Student: The target is a HigA family addiction module antidote protein from Aurantimonadaceae: MPSFARPIHPGEYLREEYLVPLGLSAGSLARRLSLPRTRIERIVKKEVGISSDTALRLGRYFGTRQQFWTNFQHAYELETGARTLAGELEAITPRSEEQGAA

The starting nanobody, numbered sequentially, is: EVQLVESGGGLVRAGGSLRLSCAASLRTLTSGPYGMGWFRQDPGKEREFVAAIFLRSGYTSYPDSVKGRFTISKDNARNAVYLQMNNLKPEDTAVYYCAVTDDFLFTPSTVLYWGQGTQVTVSS

Predicted structure:
Amino acid sequence: MPSFARPIHPGEYLREEYLVPLGLSAGSLARRLSLPRTRIERIVKKEVGISSDTALRLGRYFGTRQQFWTNFQHAYELETGARTLAGELEAITPRSEEQGAA
Amino acid sequence: EVQLVESGGGLVRAGGSLRLSCAASLRTLTSGPYGMGWFRQDPGKEREFVAAIFLRSGYTSYPDSVKGRFTISKDNARNAVYLQMNNLKPEDTAVYYCAVTDDFLFTPSTVLYWGQGTQVTVSS
């Protein structure tokens, strides 16, 4: 599976692949999505993730597949979570490796 | 539909270099958020990711097996990408396929269009 050299926050992707090339500000996008400006601003600043509500609006506006933005958010959370939780995950014994498990 | 035209493959000795090119015909990809890049394949094996670049942002990605040796670049005016392959090794021998995606992931399942493939052979 290919991966970026670092995990890409969906807000960074939205900014760099959509807003900048299209000349859209966060405020302009927020207005088009009928959302508060601050919600889009925080997303593009990588301060918060993309909720399902926002994901559906982005998909409608930009014409992406229905689950594109939610899948992106989930992939980002899993990638960053795997790094943060690595030690705790290693401490969990898979059920198939438990003594006496078949 | 997008038609991908690959070139630049061939035979080279280990330690040598090749430059692959892929031009997209039939429509301009820069109007959308597309990634372009390369996979490679040995007969009987699955396609292996080699390099990708997102055409708007310029973000690039490489697996560890080629990092530092391969560089992908884009020429948006020509609707094309290039793969500079340096310090080639016999294990780099494969058919190299150009590919396009509209996804944030660049995997065989997210590829929209494949090129026909170009053979790269690295002799020891």

Tutor: Every structure and binding outcome here comes from prediction, not measurement.

Student: The binder's Arg56, in CDR2, lies against target Glu17 and Pro21 and hydrogen-bonds to Glu17's backbone. Does p.Arg56Asn weaken binding?

Tutor: No, predicted binding is stronger, and this becomes the baseline. Asn56 keeps those contacts, so a short polar side chain apparently suffices.

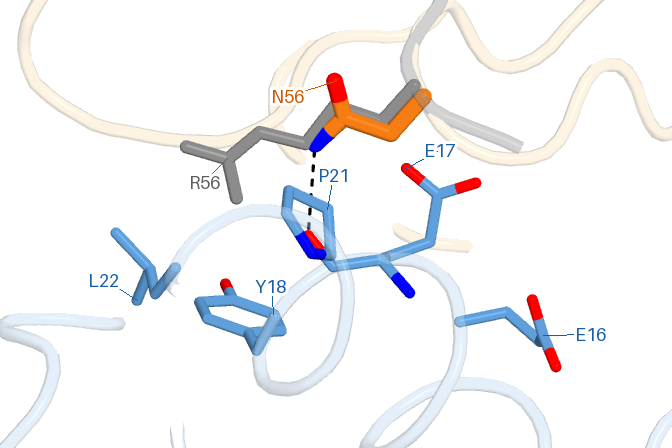
p.Arg56Asn near target Glu17 and Pro21, with the old side chain gray, the new one orange and target residues blue. Here and below, any dashes link polar atoms that lie close in one sampled model; the text follows the consensus of the predictions, so the two can differ.

Student: Is binding enhanced by p.Asn56Val at that same spot?

Tutor: No, it is predicted to fall sharply, with no reliable pose. Unlike arginine and asparagine, valine's side chain cannot hydrogen-bond, which may be why.

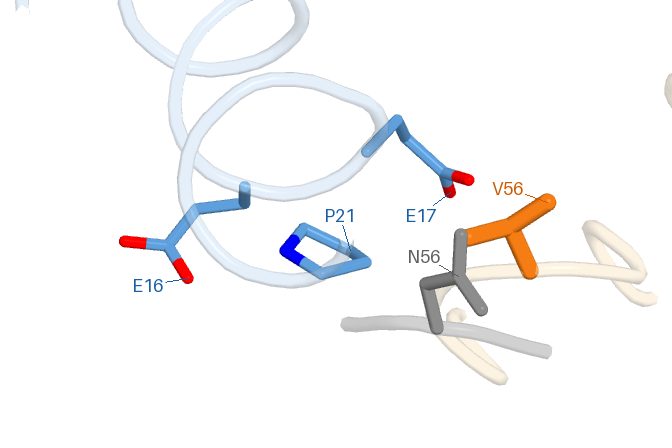
p.Asn56Val near target Glu17 and Pro21.

Student: Binder Ser57 hydrogen-bonds to target Glu17 through backbone and side chain. What is your verdict on p.Ser57Ile?

Tutor: Very unfavourable: modelled binding drops and the pose becomes uncertain. A branched hydrocarbon lacking the hydroxyl probably suits this acidic patch poorly.

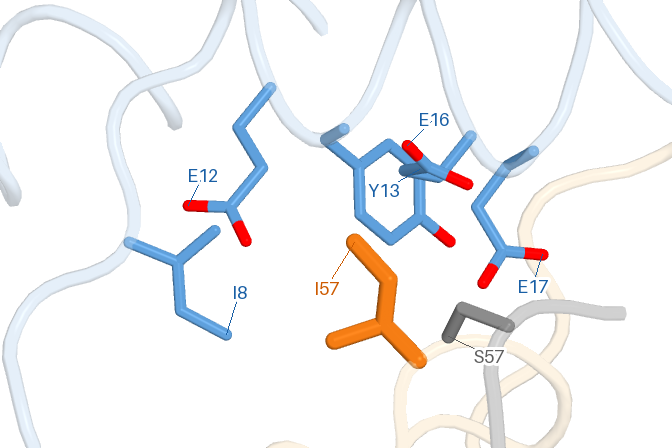
p.Ser57Ile near target Glu12, Glu16 and Glu17.

Student: Is p.Ser57Tyr worth pursuing together with p.Pro33Gly, replacing a CDR1 proline that touches target Glu17 and Tyr18?

Tutor: Yes, predicted binding improves, and both join the baseline. Tyr57 spreads across target Ile8, Glu12, Tyr13, Glu16 and Glu17, taking over binder Tyr59's hydrogen bond to Glu12. Gly33's backbone bonds to Glu17. Either substitution could be responsible.

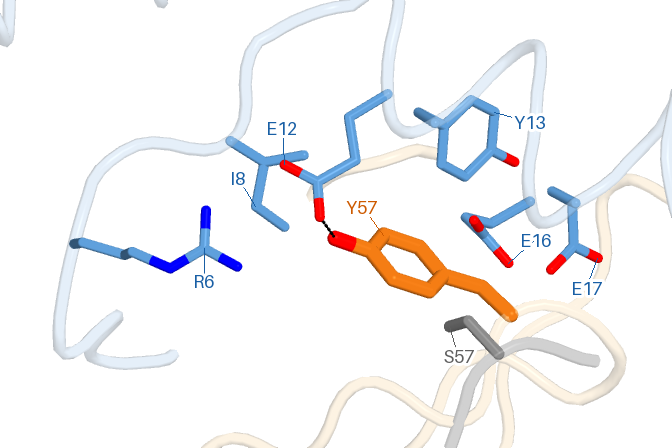
p.Ser57Tyr near target Ile8, Glu12, Tyr13, Glu16 and Glu17.

Student: Binder Phe54 shares target Ile8 and Tyr13 with that tyrosine. What are p.Phe54Val and p.Tyr57Asn likely to do?

Tutor: Likely diminish binding greatly; no dependable pose emerges. Losing both rings presumably uncovers that surface, though their effects cannot be separated.

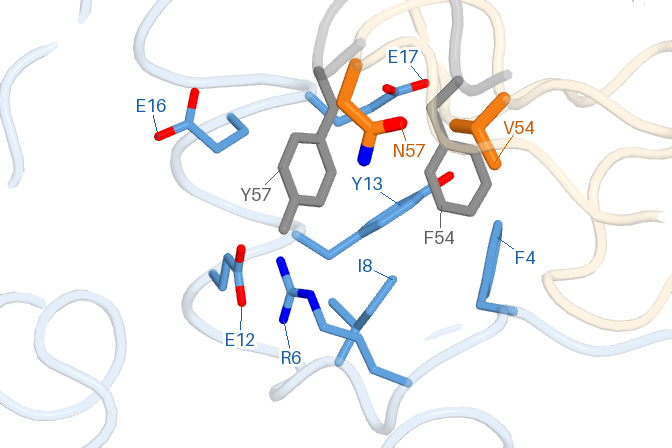
p.Tyr57Asn and p.Phe54Val near target Ile8, Glu12 and Tyr13.

Student: Binder Tyr59 contacts target Phe4, Arg6 and Ile8, while Phe104, in CDR3, meets target Phe68, Asn71, Phe72 and Ala75. Tell me whether p.Tyr59Leu with p.Phe104Ser gains or loses affinity.

Tutor: It loses a great deal of predicted affinity and has no clear pose. Two patches lose an aromatic partner at once, and either might matter.

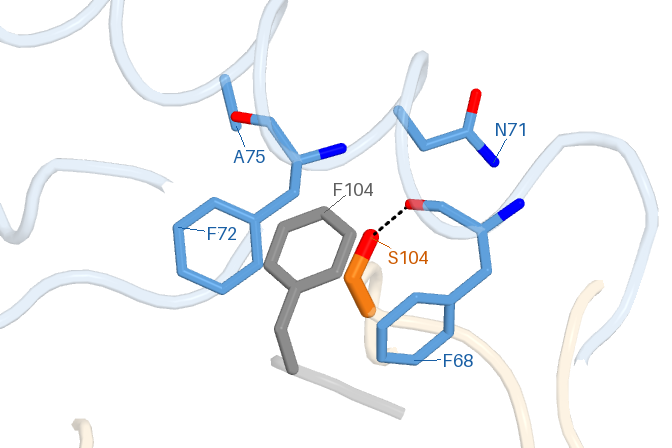
p.Phe104Ser near target Phe68, Asn71, Phe72 and Ala75.

Student: Binder Gly32 only grazes target Glu17 and Tyr18, and Thr60 makes no lasting contact. Do p.Gly32Val and p.Thr60Ala weaken binding?

Tutor: No, computed binding strengthens, and both enter the baseline. Val32 nestles against target Glu17, Tyr18, Pro21 and Leu22, while binder Asn56 shifts a hydrogen bond from Glu17's backbone to its side chain. Ala60 stays clear. The added nonpolar contact plausibly helps, but this round doesn't isolate it.

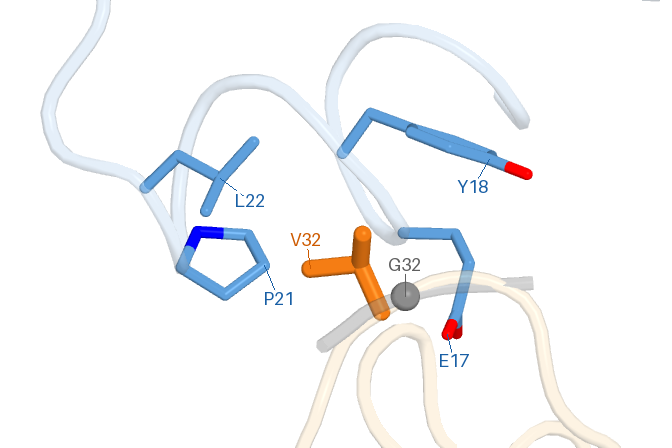
p.Gly32Val near target Glu17, Tyr18, Pro21 and Leu22.

Student: Is binding enhanced by p.Tyr59Gln with p.Phe104Asn, replacing the rings beside target Phe4 and Phe72?

Tutor: No, it is much diminished in the prediction, without a trustworthy pose. Amides are probably poor partners for these largely hydrophobic patches.

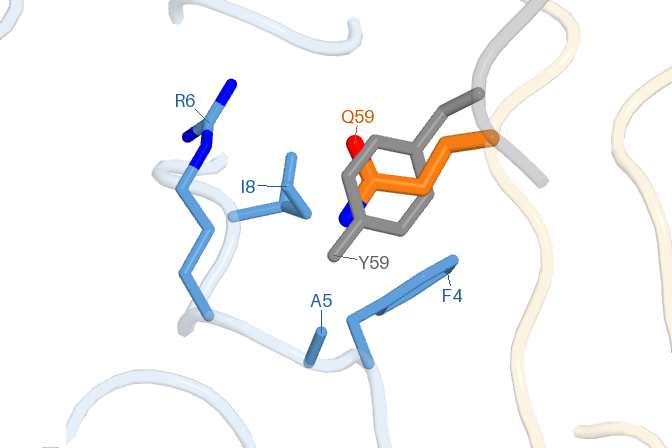
p.Tyr59Gln near target Phe4, Arg6 and Ile8.

Student: What is your verdict on p.Phe104Asn alone, against the target's Phe68 to Ala75 stretch?

Tutor: Strongly unfavourable in the model. Asn104 retains only Phe72, and binder Thr107 leaves target Met1. This substitution suffices for a large loss, likely because the phenylalanine's packing disappears.

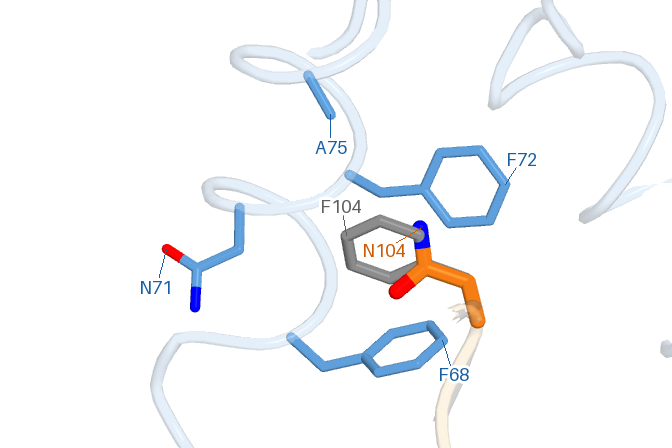
p.Phe104Asn near target Phe68, Asn71, Phe72 and Ala75.

Student: Binder Gly33 bonds to target Glu17 through its backbone, and Leu55 just brushes Glu17. Is p.Gly33Glu with p.Leu55Phe worth pursuing?

Tutor: No, it is expected to bind far worse, and its placement is uncertain. Glu33 might crowd or repel Glu17, though Phe55 could contribute.

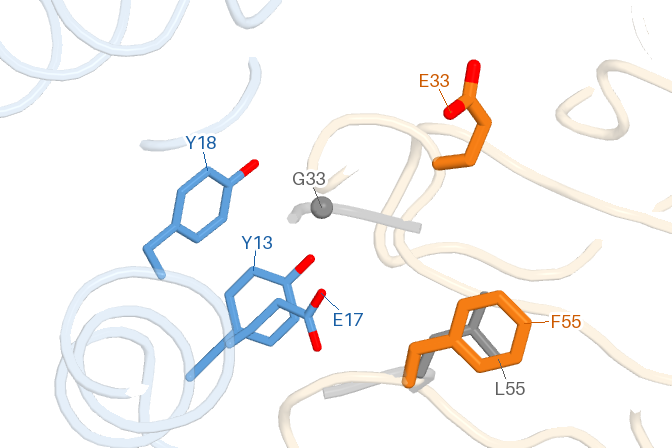
p.Gly33Glu and p.Leu55Phe, laid onto the earlier design's pose, near target Glu17 and Tyr18.

Student: What is p.Phe54Tyr likely to do where the binder's ring meets target Ile8 and Tyr13?

Tutor: Likely diminish binding. Tyr54 keeps both contacts, while binder Ser61 loses target Phe4. The hydroxyl may fit awkwardly, but the contacts offer no clear explanation.

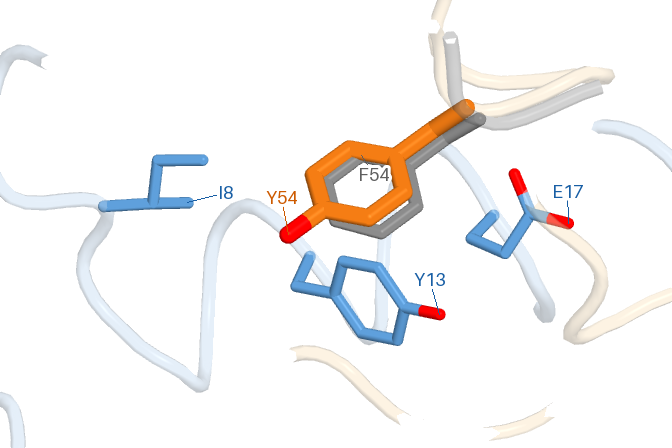
p.Phe54Tyr near target Ile8, Tyr13 and Glu17.

Student: Binder Asp102 and Asp103 both form salt bridges with target Arg65. Does p.Asp102Glu with p.Asp103Asn gain or lose affinity?

Tutor: It loses heavily in the prediction, leaving no convincing pose. Lengthening one acid and neutralising the other probably disrupts the pairing with Arg65.

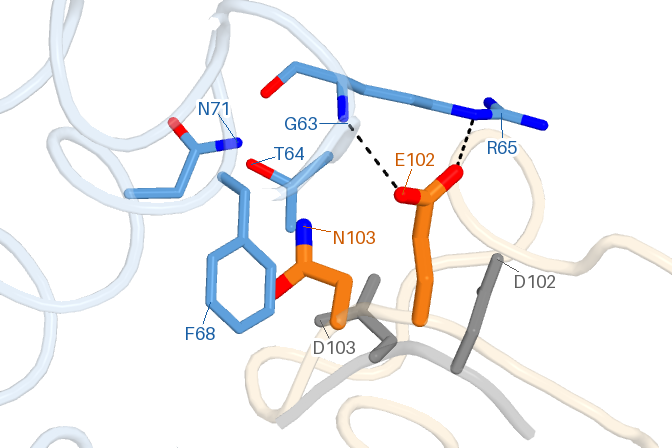
p.Asp102Glu and p.Asp103Asn near target Arg65.

Student: Binder Ser31 has no stable contact, and Thr107 touches target Met1. Do p.Ser31Asn and p.Thr107Ala weaken binding?

Tutor: No, predicted binding is essentially unchanged, and the baseline stands. Neither new residue holds on to the target. Binder Asp103 trades its salt bridge for packing against target Arg65, which gains contacts with binder Asp102 and Thr110's backbone. The Met1 contact seems dispensable.

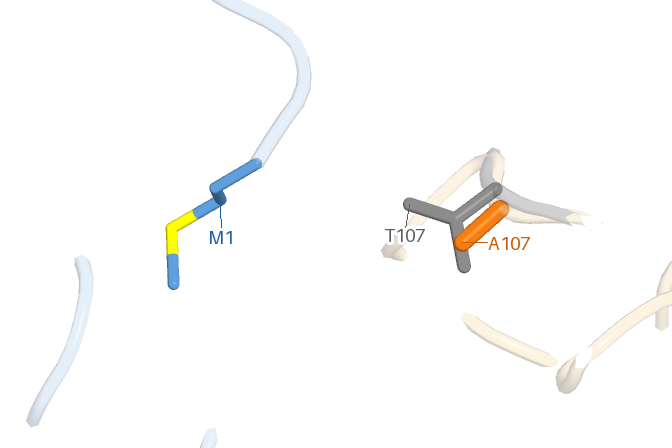
p.Thr107Ala near target Met1.

Student: Is binding enhanced by p.Phe104Asn, at the target's Phe68 and Phe72, plus p.Leu105Ser, whose leucine has no regular contact?

Tutor: No, modelled binding is greatly diminished. Asn104 hardly reaches those rings, Ser105 stays away, and binder Asp102 loses its salt bridge. Losing Phe104 could account for this, as it does alone.

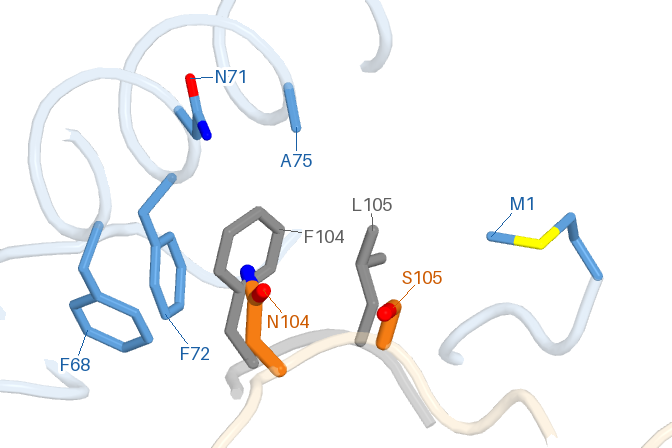
p.Phe104Asn and p.Leu105Ser near target Phe68 and Phe72.

Student: What is your verdict on p.Gly33Asn, where the binder's backbone bonds to target Glu17?

Tutor: Very unfavourable, with a steep predicted drop and no settled pose. Even a neutral residue does poorly, suggesting limited room or a backbone shape that glycine and the original proline accommodate better.

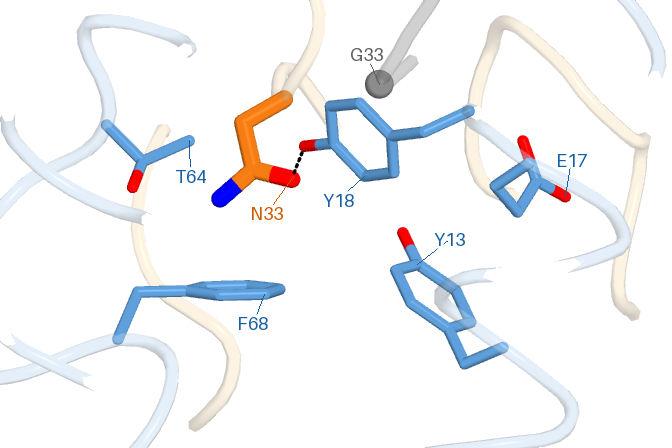
p.Gly33Asn near target Tyr13, Glu17 and Tyr18.

Student: Binder Tyr34 skims target Glu17, and Phe104 covers the Phe68 to Ala75 patch. Is p.Tyr34Arg with p.Phe104Trp worth pursuing?

Tutor: No, it is predicted to bind worse. Arg34 finds no steady partner. Trp104 keeps target Phe68 and Phe72 but swaps Asn71 and Ala75 for Phe4 and Tyr13. The larger ring may sit less well, though either substitution could be at fault.

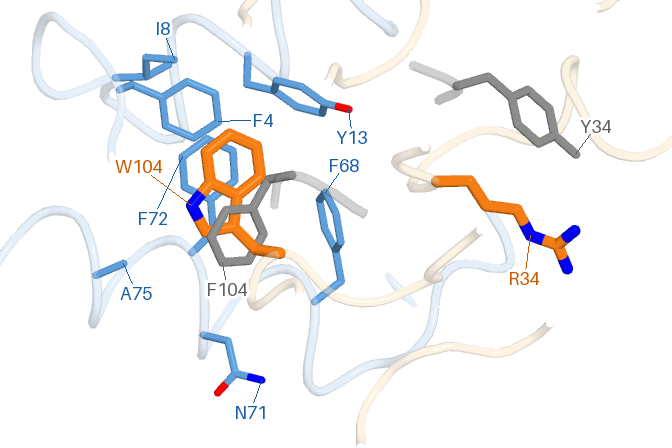
p.Phe104Trp and p.Tyr34Arg near target Phe4, Tyr13, Phe68 and Phe72.

Student: What is p.Leu55Phe alone likely to do, given the leucine's slight contact with target Glu17?

Tutor: Likely diminish binding. Phe55 still only brushes Glu17, while binder Tyr57 loses target Tyr13 and Thr107 loses Met1, so its bulk may nudge the loop. The decline is milder than with p.Gly33Glu included, implicating that glutamate too.

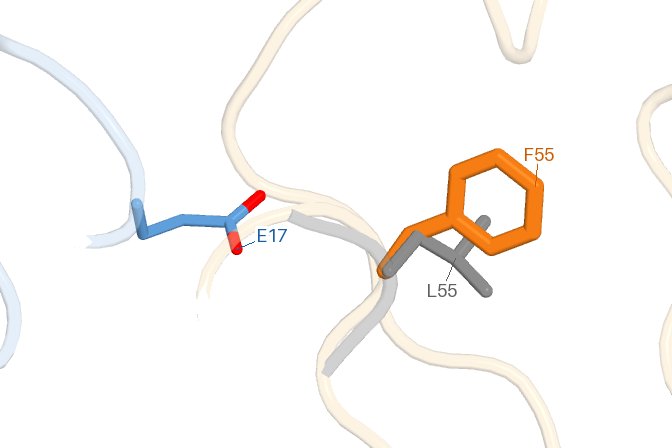
p.Leu55Phe near target Glu17.

Student: Which design comes out best?

Tutor: The baseline carrying p.Gly32Val, p.Pro33Gly, p.Arg56Asn, p.Ser57Tyr and p.Thr60Ala. It is predicted to bind far better than the start, with moderate confidence in its interface: EVQLVESGGGLVRAGGSLRLSCAASLRTLTSVGYGMGWFRQDPGKEREFVAAIFLNYGYASYPDSVKGRFTISKDNARNAVYLQMNNLKPEDTAVYYCAVTDDFLFTPSTVLYWGQGTQVTVSS

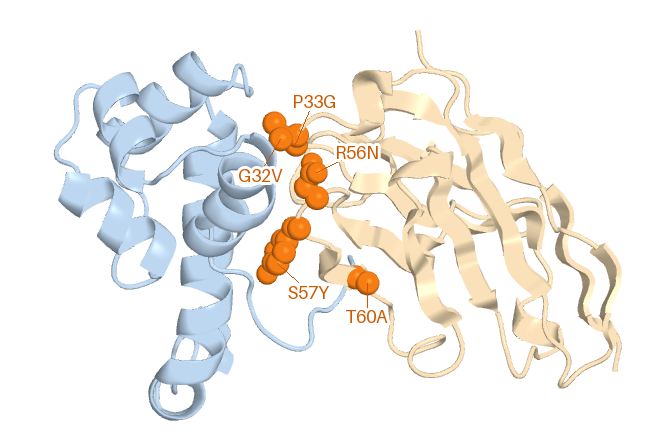
The final complex, with the target pale blue, the binder pale orange and side chains differing from the start as orange spheres.

Student: What does this target want from a binder?

Tutor: The predictions favour phenylalanine at binder position 104, against target Phe68 and Phe72, and at 54, against Ile8 and Tyr13. Around target Glu17 they favour hydrogen bonds from a compact polar Asn56, the backbone of Gly33, and Tyr57, whose side chain also reaches Glu12. Val32 supplies nonpolar contact with target Tyr18, Pro21 and Leu22. Tyr59 beside target Phe4, and Asp102 and Asp103 facing Arg65, look worth keeping, though the evidence comes from paired substitutions.

They disfavour small polar residues at binder position 104, branched hydrocarbons at 56 or 57, asparagine or glutamate at 33, tyrosine at 54 and phenylalanine at 55.